The site on this actinomycete cold shock protein, a member of the CspA family, poses a mixed chemical problem: acidic, basic and nonpolar side chains lie close together on its strands and loops, and a binder has to cover them while making up for the water it displaces from polar groups. The binder here is an antibody Fv. All structures and binding effects are computed, and experiments would be needed to confirm them.

Target sequence: MEHIGEPGRPEWIAGRVRQWRGDEGWGVIDSEATPGGCWCHFSAIQAEGYRELRDGEVVEFSFEKVEQDGWPFRAIAVQRMGPDISPDRL

Starting design: VH: EVQLVQSGAEVKKPGASVKVSCKASGYDFATFTMHWVRQAPGQGLEWIGGILPLFGATIYRRKFQGRVTMTADTSTSTVYMELSSLRSEDTAVYYCARRGMMGLLYWGQGTLVTVSS VL: DVQVTQSPSSLSASVGDRVTITCRSSQSLLSSTGDYRLSWYLHKPGKAPQLLIYEASNRYSGVPDRFSGSGSGTDFTLTISSLQPEDFATYYCMQDLVYPFTFGQGTKVEIK

This is the structural model for those sequences.
């Protein structure tokens, strides 16, 4: 299987949102695999509805080791451990 | 080598509960989600829910919400799925499967749960 | 929730036949990485499901060349170019782009 074991191929692993800055559309994900923090743009969020996260939220994510705005890692794709955030959730 | 070994077959009466285990080895147990999928006789595969062992975070398909509980024991690398208020339509083979970038590559051998009076 | 509709529900075929199974999702399955979050599984009674195709078109290691996946957006196809005796099984597509994860209804491929 070419993709498993290939260098640079992302994996889906556990993370927790440190802080989500909804007014700016980005935030930081923490994981032991991304020491120092992983910057995440809202466009990386895989969602049926609104593309946003919440502080403390558990996620599955893939990342690359690319510095972004002083953060040592950058998220490629992020998926909430839960249904999409919806206006009905007010 | 990734392996998922499930507990043995169960026979239950309607209204009872069943708890199926799935012991994992060969990978970092805490950081990948584990999922439960079932197949009732003559039916297709049905996703029940998943758990992320590191944080104990769970998500369940809406039809099972309130009847299913998934837990994980990182010291034994084992996840559990408990289904309560059993009905005859819960008769199925229950599988655990680990999610990765290829979807559900690694599966347990399945656990037959039979619900009959 | 993302709906995934598979067709046909069953088919009869002979060894050597070309078999085509389709899977349609209610929304695009394109992920933020540019890959499609759609996988295909083979399932035989008494055995665990087996991954055949991931990311719509990539064969899992050890899967014979006669299996191929294609499609994009919302429309996906699994093709078996020349059906073999061991290929009589039920086939499922699954999306894992968003929770809840959903399977197609399945396609049972039976010997004619």
């Amino acid at each position: 299987m070419e993709h498993i074991g290939e260098p640079g191929r992302p994996e889906w692993i556990a993370g927790r949102v440190r802080q989500w800055r909804g007014d700016e559309g980005w935030g930081v994900i923490d994981s032991e695999a991304t020491p120092g923090g992983c910057w995440c743009h809202f466009s990386a969020i895989q969602a049926e509805g609104y593309r946003e996260l919440r502080d403390g939220e558990v996620v599955e994510f893939s990342f690359e080791k690319v510095e972004q705005d002083g953060w040592p890692f950058r998220a490629i794709a992020v998926q909430r451990m839960g249904p999409d955030i919806s206006p009905d959730r007010l | 080598e990734v392996q998922l070994v499930q507990s043995g077959a169960e026979v239950k009466k309607p209204g009872a509960s069943v708890k199926v285990s799935c012991k994992a080895s060969g990978y970092d147990f805490a950081t990948f989600t584990m999922h439960w999928v079932r197949q009732a006789p003559g039916q297709g595969l049905e996703w029940i829910g998943g758990i992320l062992p590191l944080f104990g975070a769970t998500i369940y398909r809406r039809k099972f919400q309130g009847r299913v509980t998934m837990t994980a024991d990182t010291s034994t690398s084992t996840v559990y799925m408990e289904l309560s208020s059993l009905r005859s339509e819960d008769t199925a083979v229950y599988y655990c499967a680990r999610r990765g970038m290829m979807g559900l590559l690694y599966w347990g051998q399945g656990t037959l749960v039979t619900v009959s009076s | 929730d993302v709906q995934v509709t598979q067709s046909p529900s069953s088919l009869s075929a002979s060894v050597g036949d070309r078999v085509t199974i389709t899977c349609r999702s209610s929304q695009s399955l394109l992920s933020s990485t540019g890959d499609y979050r759609l996988s295909w599984y083979l399932h035989k009674p008494g055995k665990a499901p087996q991954l055949l195709i991931y990311e719509a078109s990539n064969r899992y290691s050890g899967v014979p060349d006669r299996f191929s996946g294609s499609g994009s957006g919302t429309d996906f196809t699994l093709t078996i170019s020349s059906l073999q005796p061991e290929d009589f099984a039920t086939y499922y597509c699954m999306q894992d782009l968003v929770y809840p994860f959903t399977f197609g209804q399945g396609t049972k491929v039976e010997i004619k």

Residues are numbered sequentially along each chain, not by an antibody convention. Each variant is built on and compared with the working design, the best so far.

The binder is first modified through light-chain D96->Y in CDR-L3, and its predicted affinity holds about steady. The aspartate makes a backbone hydrogen bond to target Q79, whereas the tyrosine only grazes that residue. New contacts elsewhere may compensate, as heavy-chain F32 and R99 settle against target W12 and light-chain Q27 hydrogen-bonds to target E48. The starting design remains the working design.

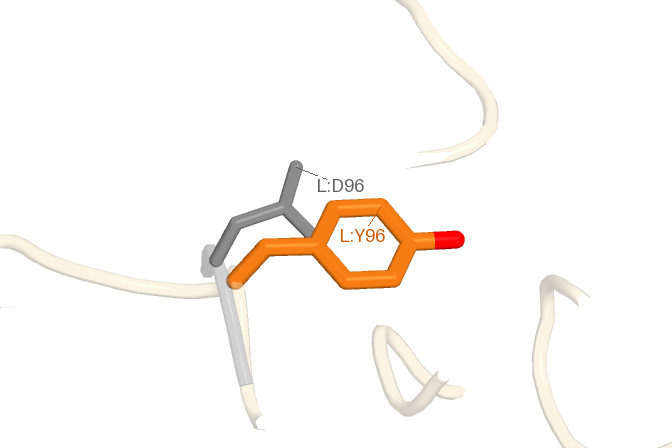
Light-chain D96->Y, with the old side chain in gray and the new in orange; target residues, blue in close-ups, are too distant to be drawn here. Each close-up shows one of several predicted models, with close polar atoms joined by dashes; the text goes by what most predictions agree on, which may be fewer bonds.

Light-chain V98->G, also in CDR-L3, leaves the modelled hold on the target much as it was. The valine rests against target A47, and glycine, having no side chain, gives this up and merely brushes target Q79. Light-chain Q27 meanwhile meets target E48. The valine contact appears either modest in value or easily offset, and the replacement is not kept.

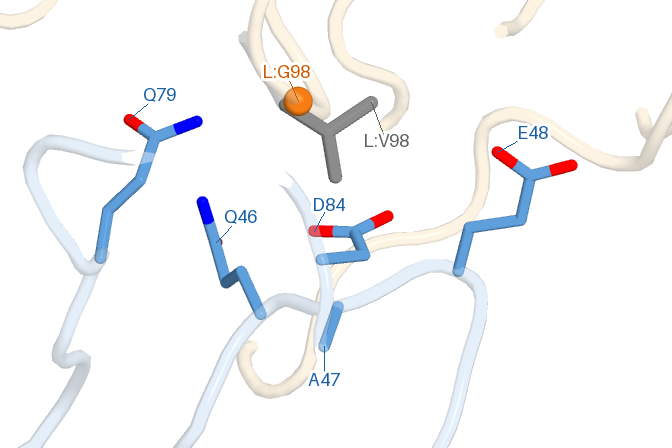
Light-chain V98->G with target Q46, A47, E48, Q79 and D84.

The variant light-chain E55->R, in CDR-L2, is logged as likely looser than the working design in the prediction. The glutamate forms a salt bridge with target R9. No reliable bound arrangement emerges for the variant, so its contacts are unknown, but placing one arginine near another plausibly turns attraction into repulsion. The glutamate stays.

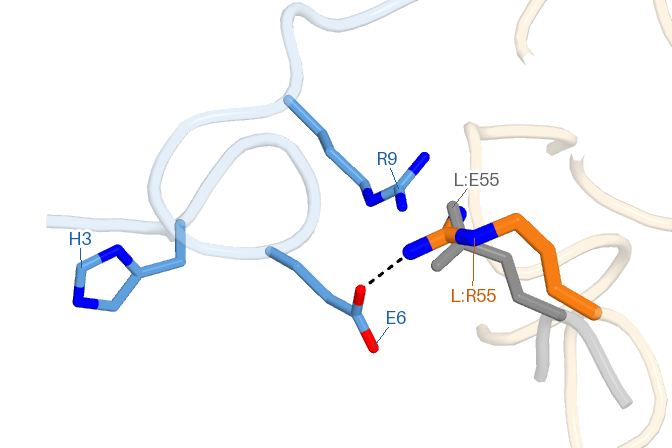
Light-chain E55->R with target H3, E6 and R9.

The entry for heavy-chain T33->D with light-chain Y99->D lists the computed effect on binding as strongly unfavorable. The threonine in CDR-H1 and the tyrosine in CDR-L3 both hydrogen-bond to target E60 and lie against target M81, and the tyrosine also covers target Q79. The variant cannot be placed with confidence. Crowding carboxylates around a glutamate and removing an aromatic ring are likely costs, though the share of each replacement is unknown. Neither is kept.

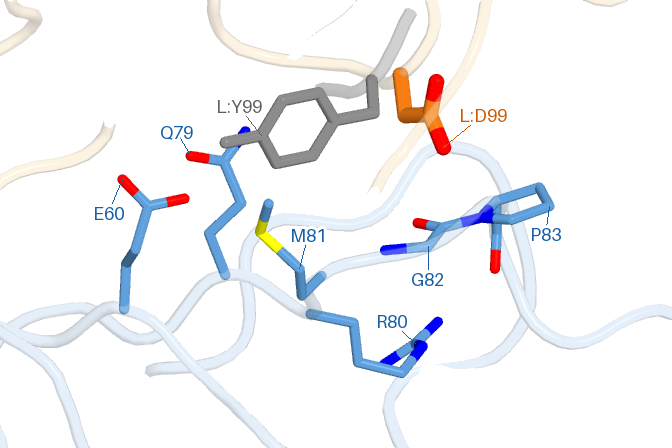
Light-chain Y99->D, laid onto the earlier design's pose, with target E60, Q79, R80, M81, G82 and P83.

Once light-chain T33->S is introduced in CDR-L1, the binder is predicted to be neither appreciably tighter nor weaker. Threonine leans on target I76, which serine, a methyl group smaller, scarcely reaches. The salt bridge from light-chain E55 to target R9 also disappears, suggesting that the earlier arginine penalty involves more than losing that bridge. The working design is unchanged.

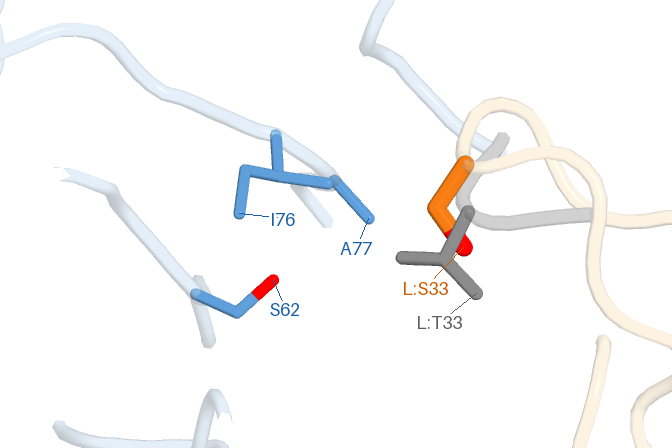
Light-chain T33->S with target S62, I76 and A77.

Predicted binding under light-chain S32->V, in CDR-L1, is improved. Serine hydrogen-bonds to the backbone of target A44 and I76 and touches target A44 and A77. Valine gives up those bonds, keeps both alanine contacts, and adds packing and a backbone hydrogen bond with target Q46. A small branched hydrocarbon seems to suit this alanine-lined patch better than a hydroxyl does. This variant becomes the working design.

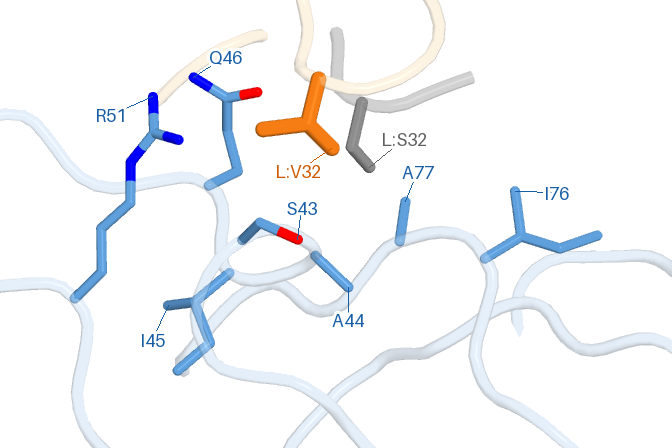
Light-chain S32->V with target A44, Q46, I76, A77 and their neighbors.

Heavy-chain G100->T next modifies CDR-H3, and the computed affinity rises. Both residues only skim target E11 and W12, so direct contacts do not explain the gain. Heavy-chain F32 and R99 now press against target W12, although they also do so in the neutral light-chain D96->Y variant. Threonine has less backbone freedom than glycine and may steady the loop. It is carried forward.

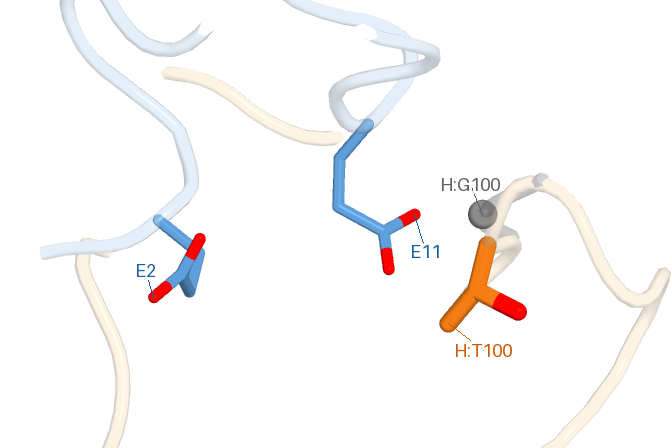
Heavy-chain G100->T with target E2 and E11.

Heavy-chain T33->N with light-chain S31->D leaves the expected grip about where it was. Asparagine preserves the hydrogen bond to target E60 but loses contact with target M81, and the backbone bond from heavy-chain M101 to target E11 also goes. Light-chain position 31 hardly meets target Q46 with either side chain. The result fits the idea that a neutral hydrogen-bond donor suffices at heavy-chain 33. Neither replacement is adopted.

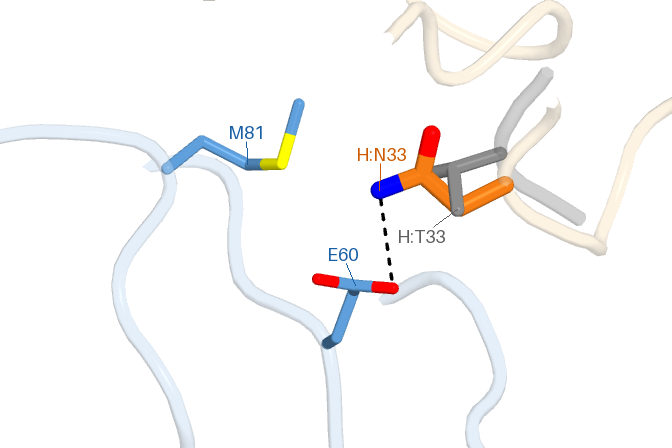
Heavy-chain T33->N with target E60 and M81.

For the reversion light-chain S32 in place of valine, V32->S, the logged prediction is a binder likely looser than the working design. Serine recovers its hydrogen bond to the backbone of target A44 but loses the valine's packing with target Q46 and A77 and its backbone bond to Q46. This supports a preference for nonpolar packing here, and valine stays.

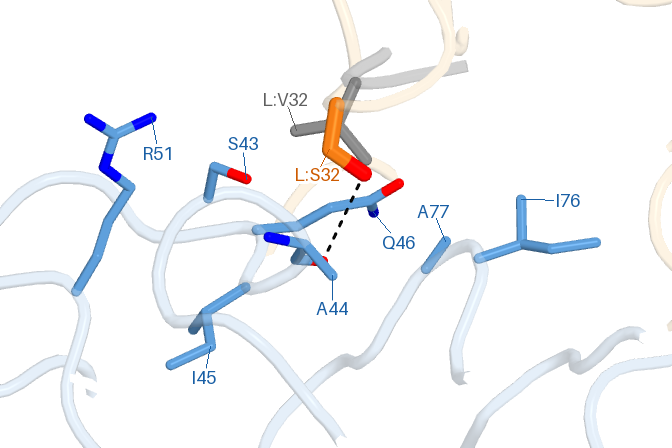
Light-chain V32->S with target A44, Q46, I76, A77 and their neighbors.

The entry for heavy-chain T31->L with heavy-chain A57->K gives the predicted effect as favorable. In CDR-H1, leucine retains the backbone-to-backbone hydrogen bond with target A14 and reaches target E32. In CDR-H2, lysine keeps the alanine's contact with target V58 and extends to target M81, presumably using the hydrocarbon part of its side chain. Heavy-chain L52 also gains contact with that methionine. The added packing may outweigh a new approach between the negative charges of heavy-chain D28 and target E32. Both replacements are carried forward, with their separate effects unresolved.

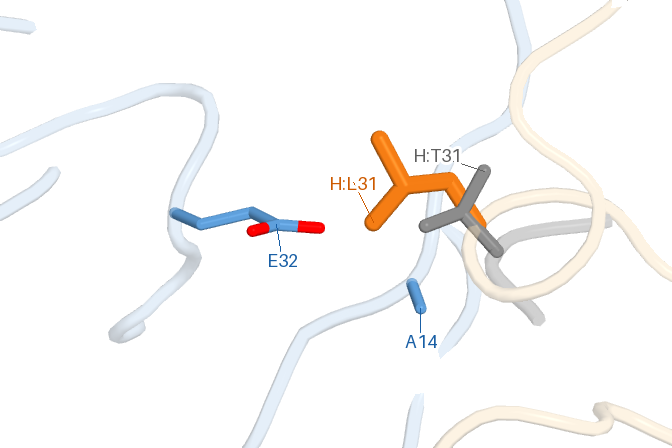
Heavy-chain T31->L with target A14 and E32.

Once heavy-chain F32->Y and F55->R are introduced, the modelled binder becomes weaker. In CDR-H1, the phenylalanine contacts target I4, E11, W12 and I13, of which tyrosine retains only E11 and I13. In CDR-H2, the other phenylalanine lies across target G15, R16 and V58; arginine loses the glycine contact and brings a positive charge beside target R16. Reduced packing, repulsion or both could be responsible. Both phenylalanines stay.

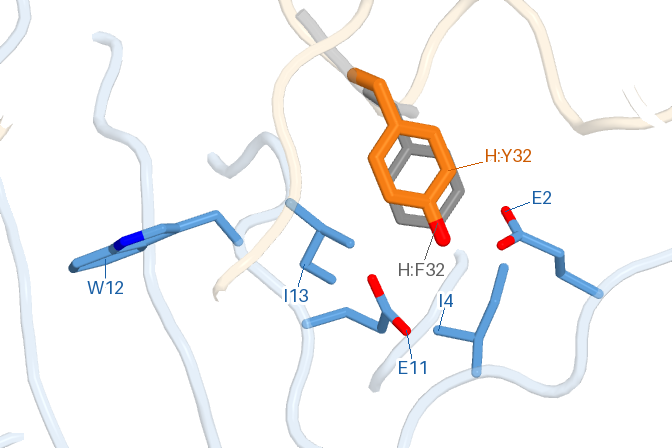
Heavy-chain F32->Y with target E2, I4, E11, W12 and I13.

Computed binding under heavy-chain R99->Y, in CDR-H3, is severely impaired. The arginine forms a salt bridge with target E60, hydrogen-bonds to target Q79 and rests on target W12. The variant yields no trustworthy pose, but a neutral, rigid ring cannot supply the charge pairing and probably fails to reproduce this network. Arginine is retained.

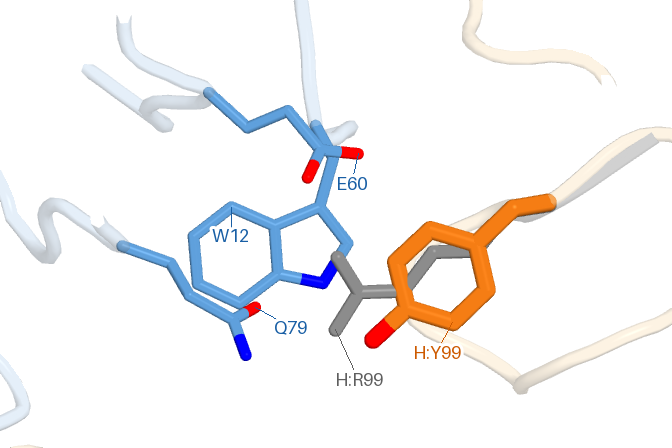
Heavy-chain R99->Y, laid onto the earlier design's pose, with target W12, E60 and Q79.

The binder is then modified through heavy-chain M101->F and light-chain V98->L, and its predicted affinity rises. Methionine lies along target P10, E11 and W12, whereas phenylalanine sits against target R9 and E11 and makes a backbone hydrogen bond to E11. The valine by now has only glancing contacts, while the longer leucine reaches target Q46, A47 and E48. Either change could improve the fit to its target loop, and both enter the working design.

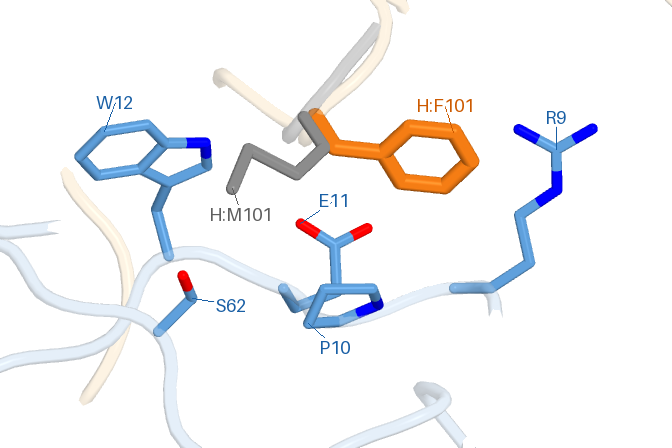
Heavy-chain M101->F with target R9, P10, E11, W12 and S62.

Heavy-chain K57->A with light-chain S31->N leaves the computed hold looser. Alanine still meets target V58 but falls short of target M81, and the asparagine only brushes target W12, Q46 and A77. Heavy-chain L54 and F55 also lose target A14, and light-chain D96 loses its backbone bond to target Q79. The lysine's reach may matter, but the asparagine cannot be excluded as a cause. The pair is set aside.

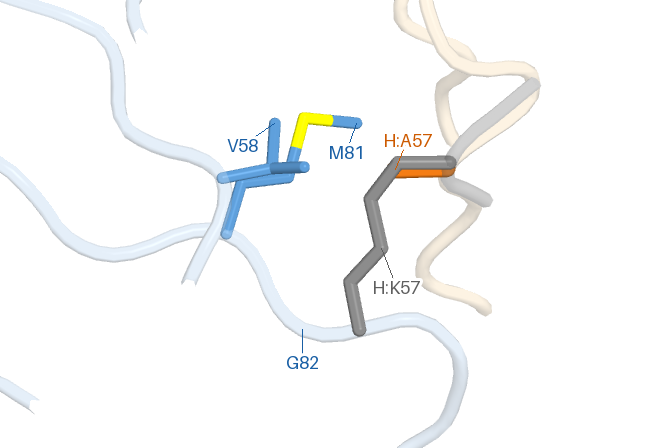
Heavy-chain K57->A with target V58, M81 and G82.

The variant with heavy-chain T33->S and F101->M is logged as likely on par with the working design in predicted binding. Serine keeps the hydrogen bond to target E60 without the threonine's packing. Methionine trades the target R9 contact and the backbone bond to target E11 for contacts with target P10 and W12. This hints that light-chain L98 contributes to the earlier paired gain, though the accompanying serine prevents a clean comparison. Neither replacement is kept.

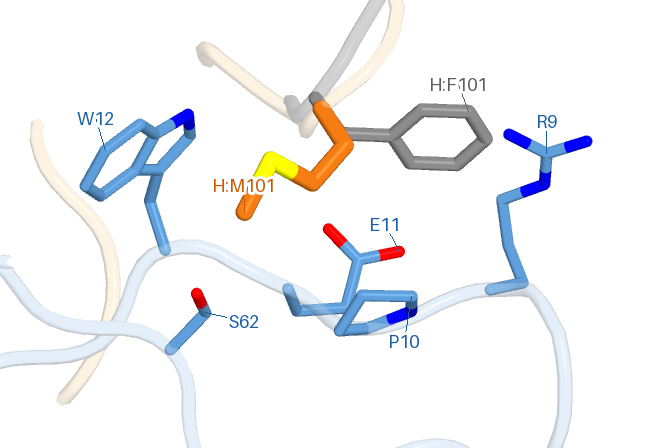
Heavy-chain F101->M with target R9, P10, E11, W12 and S62.

The best design overall carries heavy-chain T31->L, A57->K, G100->T and M101->F with light-chain S32->V and V98->L. It is predicted to bind far better than the start, and its interface is modelled with confidence.

Final design: VH: EVQLVQSGAEVKKPGASVKVSCKASGYDFALFTMHWVRQAPGQGLEWIGGILPLFGKTIYRRKFQGRVTMTADTSTSTVYMELSSLRSEDTAVYYCARRTFMGLLYWGQGTLVTVSS VL: DVQVTQSPSSLSASVGDRVTITCRSSQSLLSVTGDYRLSWYLHKPGKAPQLLIYEASNRYSGVPDRFSGSGSGTDFTLTISSLQPEDFATYYCMQDLLYPFTFGQGTKVEIK

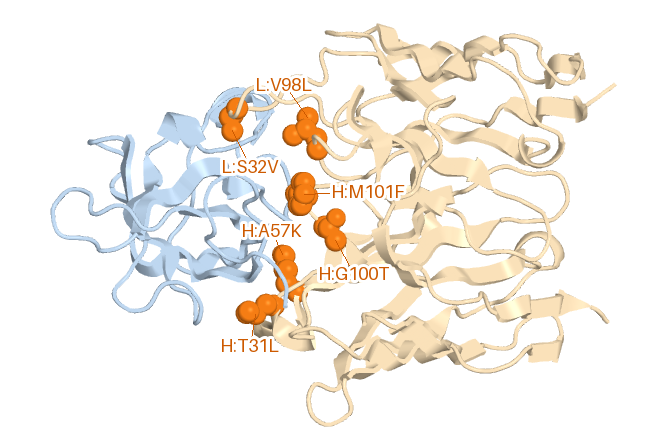
The whole final complex, with the target in pale blue, the binder in pale orange and the side chains that differ from the start as orange spheres.

The predictions favor a binder organized around target E60 and Q79, with arginine at heavy-chain 99, tyrosine at light-chain 99 and a small neutral hydrogen-bond donor at heavy-chain 33. Around this polar center they favor valine at light-chain 32, against target A44, Q46 and A77, and threonine over glycine at heavy-chain 100. Less certainly, because the evidence comes from paired replacements, they favor phenylalanines at heavy-chain 32 and 55, leucines at heavy-chain 31 and light-chain 98, and a long side chain at heavy-chain 57 that reaches target M81. Heavy-chain 101 appears to accept phenylalanine or methionine. The choices to avoid, on these predictions, are removing the central arginine, placing acids beside target E60, and setting positive charges against target R9 or, more tentatively, target R16.